# Shaping a nanobody against Cmr5

Our target is the bacterial CRISPR type III-B/RAMP module-associated protein Cmr5.

Target sequence: MTREQRRAKSTFERVSQHQGKEKTWRDQYGGMAHKIPVLVRQAGLAQTLAFVESRGKDPHRMLLADLAKTVELSKDALLKQSREAPLGEYLRLTREVLAVAQWYKRFAQSVLDVEAGAEE

Starting nanobody, numbered sequentially along the chain: QVQLQESGGGSVQAGGSLRLSCVASGSISIPLSMDWYRQAPGKQRELVAGINNFGSAVYGDFVKGRFTISRDNAKNTVYLQMDSLKPEDTAVYYCAALYMDENLIIRKYWGHGTQVTVSS

Every structure here is computed, and every verdict on binding comes from a prediction about the interface rather than a measurement.

## Mutant 1

We begin with two swaps in the nanobody, Val58 to Lys and Lys108 to Arg. Val58, in CDR2, rests against the target's Gln19. Lys108, in CDR3, hydrogen-bonds to the backbone of target Ser110 and forms a salt bridge with Asp113.

This mutant is predicted to bind far worse, so the starting sequence remains our working design. There is no reliable pose to inspect. Arginine keeps the positive charge, so perhaps its shape is unsuitable, or perhaps lysine fits poorly at 58.

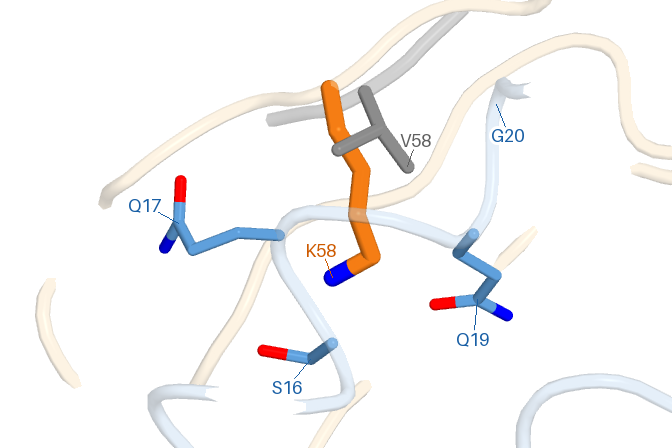
Val58 to Lys near target Gln17 and Gln19, with the old side chain gray, the new one orange and the target's residues blue. These views use one predicted model apiece and draw its polar contacts as dashes; the text follows the consensus of the predictions, so the two can differ.

## Mutant 2

Next come Asn52 to Thr and Phe54 to Lys, both in CDR2. Asn52 touches target Phe12 and hydrogen-bonds to Ser16, while Phe54 lies against Phe12 and Glu13.

The pair is predicted to bind better, and we carry both forward. Thr52 keeps the Phe12 contact without the hydrogen bond, Lys54 forms a salt bridge with Glu13, and the nanobody's Met100 gains contact with target Lys9. Putting a positive charge beside a glutamate plausibly helps, although we cannot divide the credit.

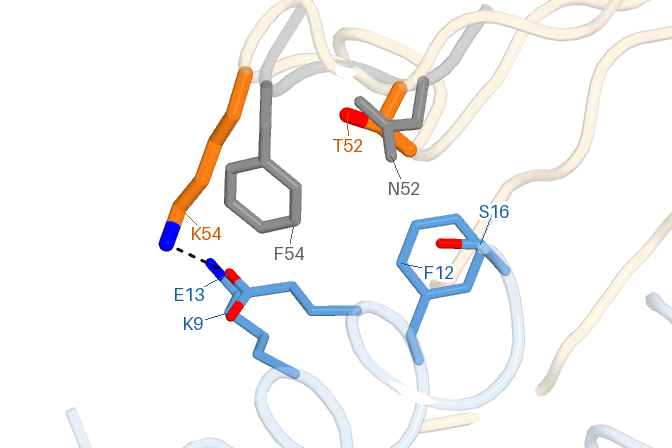
Phe54 to Lys and Asn52 to Thr beside target Lys9, Phe12, Glu13 and Ser16.

## Mutant 3

In CDR3 we try Leu104 to Thr and Lys108 to Leu. Leu104 nestles against the target's Glu4, Gln5 and Trp103, and Lys108 holds its Ser110 and Asp113.

Now the nanobody is predicted to bind far worse, and we keep neither swap. No dependable complex emerges. Leucine cannot make lysine's polar bonds, and threonine offers less nonpolar surface than leucine, so both sites may suffer.

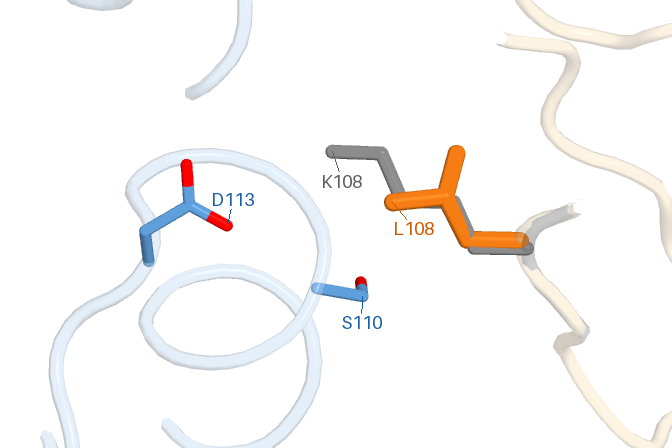
Lys108 to Leu, laid onto the earlier design's pose, with target Ser110 and Asp113.

## Mutant 4

Here Leu32 to Ile accompanies Lys108 to Asn. Leu32, in CDR1, leans on target Phe12, and Lys108 is again our link to Ser110 and Asp113.

We discard this mutant, which is predicted to bind far worse. Ile32 still meets Phe12, but Asn108 only grazes Ser110, and the salt bridge is gone. The nanobody's Lys54 and Met100 also lose their packing against target Glu13 and Lys9. The short, neutral asparagine is the likelier cause.

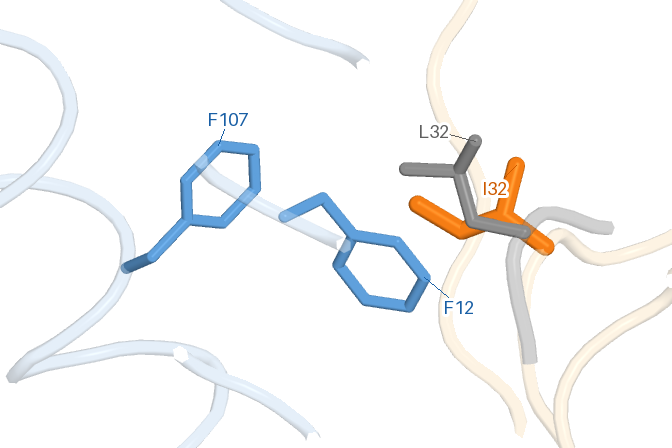
Leu32 to Ile beside target Phe12 and Phe107.

## Mutant 5

Now consider Ile30 to Thr and Met100 to Leu. Ile30, in CDR1, has no lasting contact with the target. Met100, in CDR3, touches the target's Ala8, Lys9 and Trp103.

This one is predicted to bind better and becomes the working design. Thr30 stays out of contact and Leu100 touches only Trp103, but the nanobody's Leu32 gains target Phe107, and its Ile106 gains Arg106. The more compact leucine may let its neighbors settle closer, though Thr30 could also contribute indirectly.

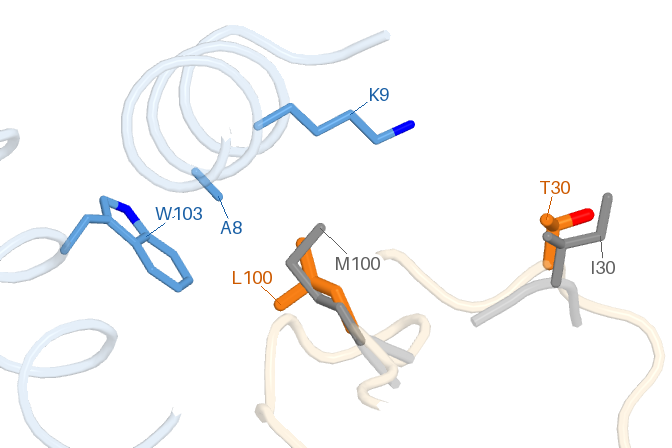
Met100 to Leu and Ile30 to Thr, with target Ala8, Lys9 and Trp103.

## Mutant 6

Back in CDR2, we have Lys54 to His and Val58 to Tyr. In the current working design, Lys54 only brushes target Glu13, and Val58 sits against Gln17.

The combination is predicted to bind worse, so we leave it. His54 meets Glu13, and Tyr58 spreads over target Ser16, Gln17 and Gln19, hydrogen-bonding to the last. The nanobody's Thr52 and Ser56 gain hydrogen bonds to Glu13. But its Leu32 loses Phe107, Thr52 loses Phe12, and Asp35 loses its bond to Gln19. The new polar contacts apparently fail to repay those losses.

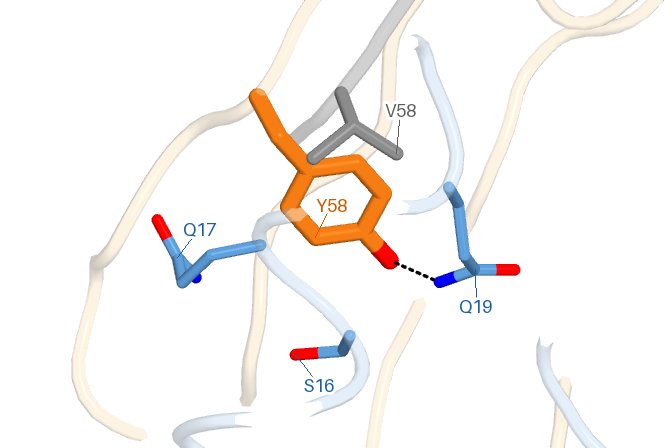
Val58 to Tyr beside target Ser16, Gln17 and Gln19.

## Mutant 7

Staying in CDR2, we take Thr52 to Leu and Tyr59 to Asn. Thr52 contacts target Phe12, while Tyr59 scarcely reaches Gly20.

Together they give a nanobody that is predicted to bind worse, and both are dropped. Leu52 touches Phe12 and Ser16, yet the nanobody's Ser33 comes away from Phe12 and its Val58 from Gln17. Extra bulk at 52 may be nudging neighboring residues off the target.

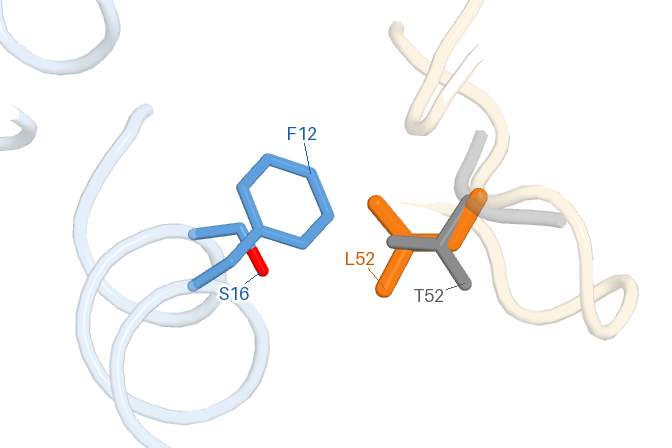
Thr52 to Leu with target Phe12 and Ser16.

## Mutant 8

What about Leu104 to Gly and Ile106 to Gly? Within CDR3, Leu104 covers target Glu4, Gln5 and Trp103, and Ile106 covers Trp103, Arg106 and Phe107.

The double glycine is predicted to bind far worse, and the working design stands. We get no trustworthy pose. Glycine removes the side chains around Trp103 and makes a loop more flexible, and either effect could explain the loss.

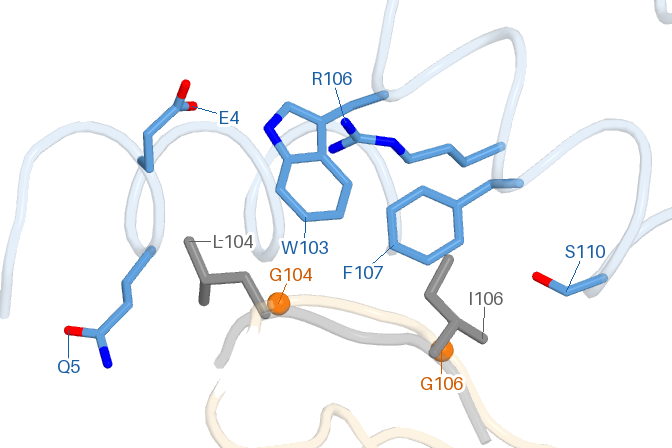
Leu104 to Gly and Ile106 to Gly, with target Glu4, Gln5, Trp103, Arg106 and Phe107.

## Mutant 9

Our next swaps are Ile28 to Thr in CDR1 and Glu102 to Asp in CDR3. Neither original residue touches the target consistently.

The mutant is predicted to bind about as well as the working design, which we retain. The replacements make no lasting contact either, so the interface probably has little way of sensing them.

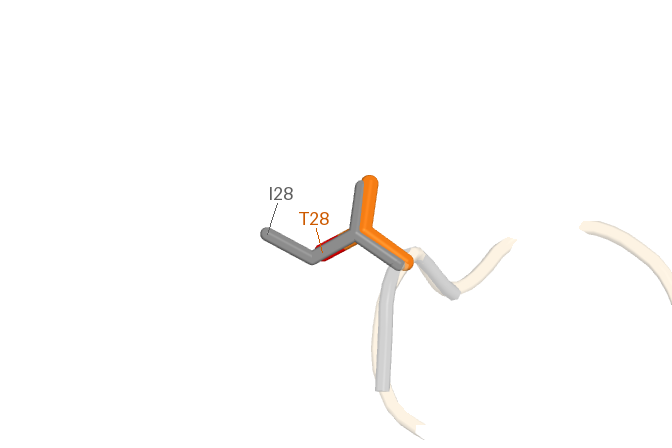
Ile28 to Thr, with no target residue close enough to be drawn.

## Mutant 10

This time it is Tyr59 to Leu with Leu100 to Asp. Tyr59 skims target Gly20, and Leu100 lies against Trp103.

The result is predicted to bind far worse and is set aside. Without a credible pose, we can only reason from chemistry. Tucking a carboxylate against tryptophan means stripping away its water with no opposite charge to compensate, which makes Asp100 the stronger suspect.

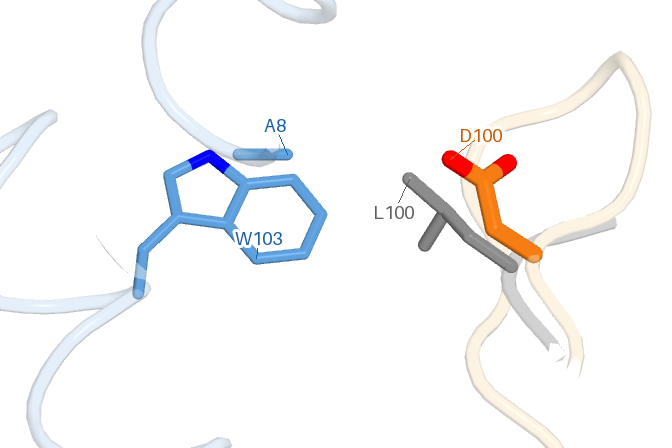
Leu100 to Asp near target Ala8 and Trp103.

## Mutant 11

We turn to Leu32 to Tyr in CDR1 and Leu98 to Met in CDR3. Both leucines press against the target's Phe12 and Phe107.

With these swaps the nanobody is predicted to bind far worse, so the leucines stay. Tyr32 touches target Lys9 and Phe12 but loses Phe107. Met98 keeps both rings and extends to Ser110 and Val111. Notice that wider contact need not mean a better fit: the larger or longer side chains may disturb a snug arrangement.

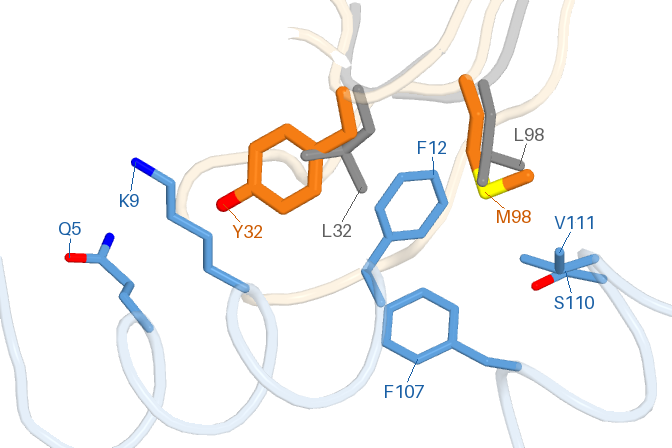
Leu98 to Met and Leu32 to Tyr among target Lys9, Phe12, Phe107, Ser110 and Val111.

## Mutant 12

Lys54 to Phe and Leu100 to Met restore two starting residues. At present Lys54 lightly touches target Glu13, and Leu100 contacts Trp103.

The reversal is predicted to bind worse, and we do not adopt it. Phe54 regains target Phe12 and Glu13, and Met100 meets Ala8 and Trp103. Meanwhile the nanobody's Leu32, Ser33 and Ile106 lose Phe107, Phe12 and Arg106, respectively. Since Thr30 and Thr52 remain, at least one of Lys54 and Leu100 appears to earn its place, perhaps by letting neighbors fit.

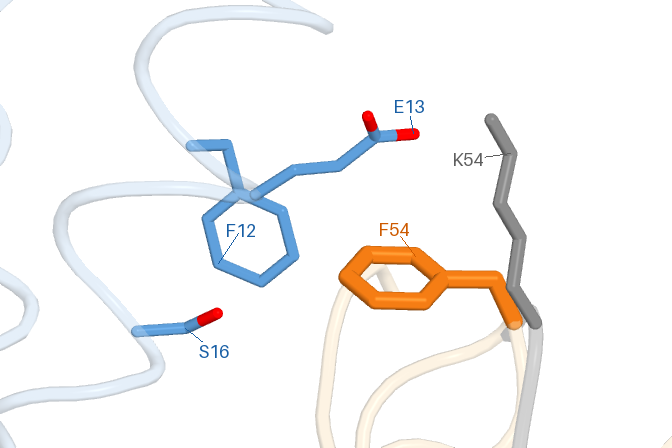
Lys54 to Phe beside target Phe12, Glu13 and Ser16.

## Mutant 13

Now we pair Val58 to Ile with Leu100 to Asn. The valine rests on target Gln17 and the leucine on target Trp103.

This pairing is predicted to bind far worse and goes no further. Ile58 preserves the Gln17 contact, whereas Asn100 hardly reaches Ala8 and Trp103. Asparagine is close to leucine in size, so its polarity is the probable trouble, much as we suspect for aspartate.

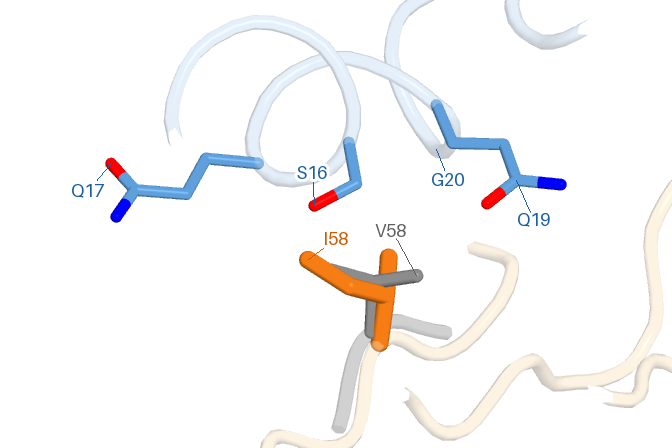
Val58 to Ile near target Ser16, Gln17, Gln19 and Gly20.

## Mutant 14

Take Ser33 to Asn and Tyr59 to Glu. Ser33, in CDR1, touches target Phe12, and Tyr59 has its glancing contact with Gly20.

Predicted binding is essentially unchanged, and so we stay with the working design. Asn33 keeps Phe12 and adds a hydrogen bond to target Gln19, but the nanobody's framework Tyr37 loses its own bond there, and Val58 leaves Gln17. It looks like an even trade. Glu59 remains as peripheral as the tyrosine.

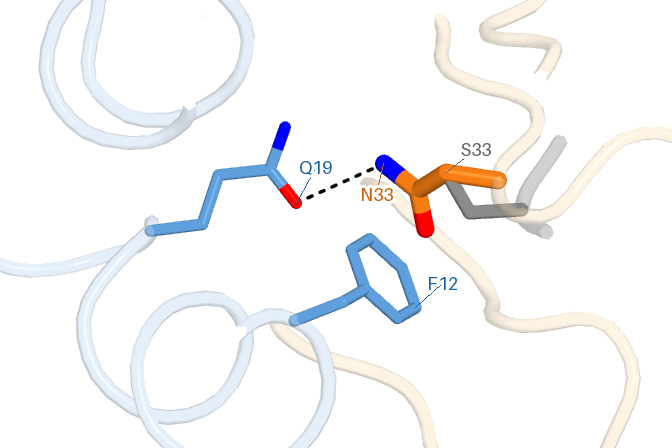
Ser33 to Asn with target Phe12 and Gln19.

## Mutant 15

We return to CDR3 for Ile106 to Tyr and Lys108 to Asn. Ile106 sits among target Trp103, Arg106 and Phe107. Lys108, in this working design, hydrogen-bonds to the Ser110 backbone without the earlier salt bridge.

The mutant is predicted to bind far worse, and neither swap survives. It has no convincing placement on the target. Tyrosine may be too bulky here, and asparagine too short, as it seems to be in mutant 4.

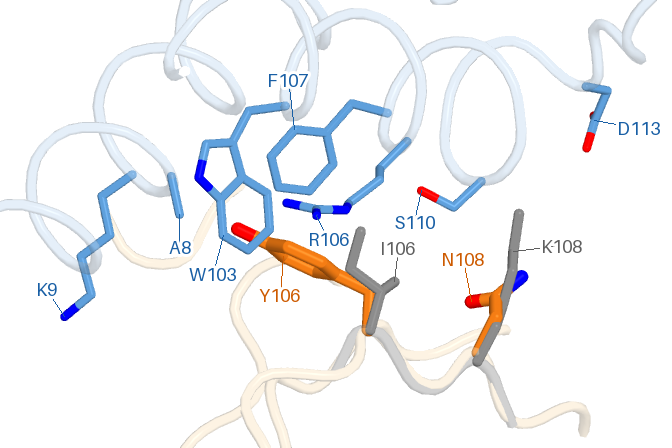
Ile106 to Tyr and Lys108 to Asn, laid onto the earlier design's pose, with target Trp103, Arg106, Phe107, Ser110 and Asp113.

## Mutant 16

Next are Leu32 to Ile and Leu104 to Pro. Leu32 contacts target Phe12 and Phe107, while Leu104 contacts Glu4, Gln5 and Trp103.

This version is predicted to bind about equally well, leaving the working design in place. Ile32 keeps only Phe12, but Pro104 retains the leucine's partners and adds target Ala8. The nanobody's Leu100 also reaches Ala8, and its Glu102 gains a backbone hydrogen bond with Gln5. Proline seems an adequate nonpolar substitute. Tolerance of Ile32 here also strengthens our suspicion of Asn108 in mutant 4.

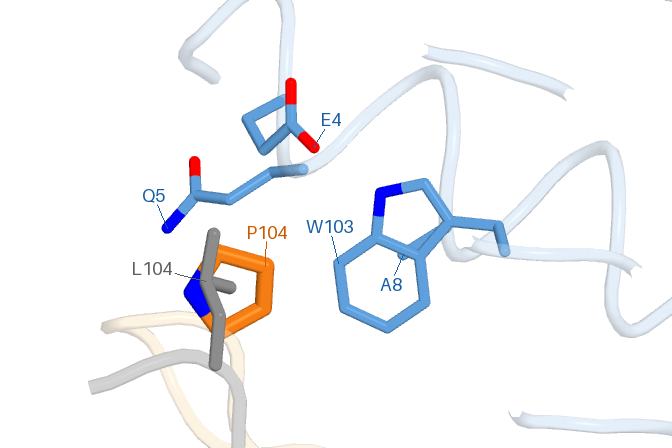
Leu104 to Pro beside target Glu4, Gln5, Ala8 and Trp103.

## Mutant 17

Here we have Asp35 to Ser and Ile106 to Phe. Asp35, in CDR1, hydrogen-bonds to target Gln19, and Ile106 fits against Trp103, Arg106 and Phe107.

We pass over this mutant, as it is predicted to bind far worse. Its pose is too uncertain to read. Serine may fall short of Gln19, and a ring at 106 may crowd the target, though neither aromatic swap at that position is tested alone.

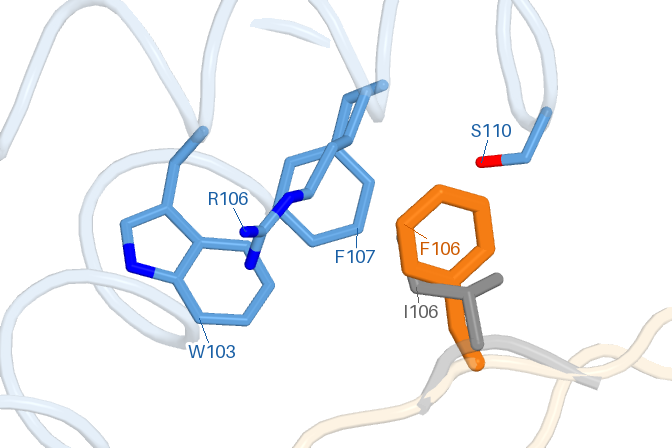
Ile106 to Phe with target Trp103, Arg106, Phe107 and Ser110.

## Mutant 18

Consider Leu32 to Lys and Leu100 to Phe. The first leucine touches target Phe12 and Phe107, the second Trp103.

Against the working design, which we keep, this is predicted to bind far worse. Lys32 retains only Phe12, and Phe100 leaves Trp103 for Ala8, Phe12 and Phe107. The nanobody's Lys54 also ends up near the like charge of target Lys9. A charge in the nonpolar patch, a displaced ring and repulsion could all contribute.

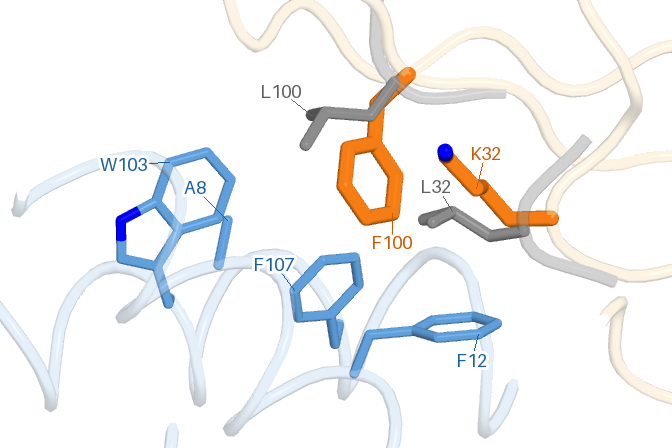
Leu100 to Phe and Leu32 to Lys among target Ala8, Phe12, Trp103 and Phe107.

## Mutant 19

Now come Tyr59 to Met and Leu98 to Ile. Tyr59 just brushes target Gly20, while Leu98 lies against Phe12 and Phe107.

This nanobody is predicted to bind worse, so neither swap is kept. Met59 stays marginal, and Ile98 gives up both rings for target Val111. Isoleucine branches closer to the backbone than leucine, which probably directs its bulk away from the aromatic patch.

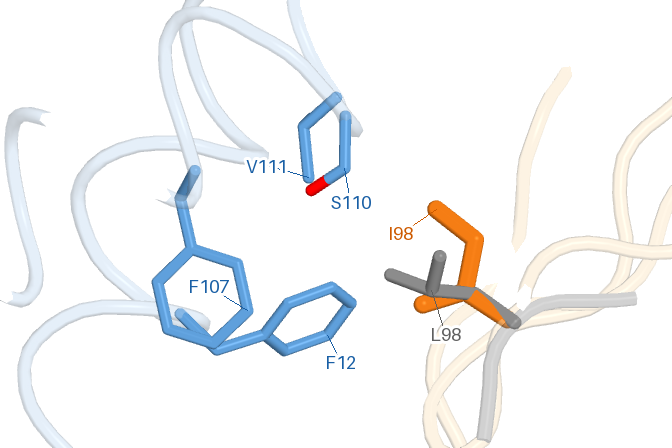
Leu98 to Ile with target Phe12, Phe107, Ser110 and Val111.

## What this target wants

Our best design is mutant 5, carrying Ile30 to Thr, Asn52 to Thr, Phe54 to Lys and Met100 to Leu. It is predicted to bind far better than the start, with a confidently modelled interface.

Final sequence: QVQLQESGGGSVQAGGSLRLSCVASGSISTPLSMDWYRQAPGKQRELVAGITNKGSAVYGDFVKGRFTISRDNAKNTVYLQMDSLKPEDTAVYYCAALYLDENLIIRKYWGHGTQVTVSS

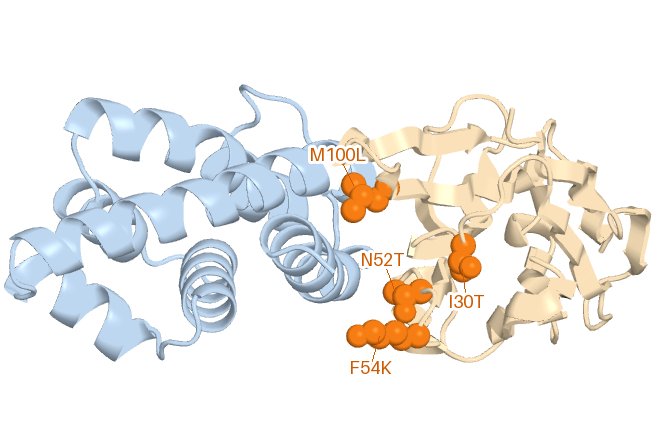
The whole final complex, with the target pale blue, the nanobody pale orange and side chains that differ from the start as orange spheres.

The predictions favor medium-sized aliphatic side chains against the target's helical aromatic residues, Phe12, Trp103 and Phe107. The nanobody supplies Leu32, Leu98, Leu100, Leu104 and Ile106, with isoleucine at 32 and proline at 104 tolerated together.

Around that core, they favor Lys108 reaching the target's Ser110 backbone. Every mutant replacing it is predicted to bind far worse, though always alongside another swap. The nanobody's Asp35 and Tyr37 hydrogen-bond to target Gln19, with Leu47 resting against it, and CDR2 does best with compact Thr52 and with Lys54 near target Glu13. Nanobody positions 28, 59 and 102 appear more forgiving.

With the caution that all our swaps come in pairs, the predictions argue against charged or polar residues in the nonpolar core, glycines at 104 and 106, and aromatic rings at 32, 100 or 106. Above all, they favor preserving the fit against the target's rings over adding contacts elsewhere.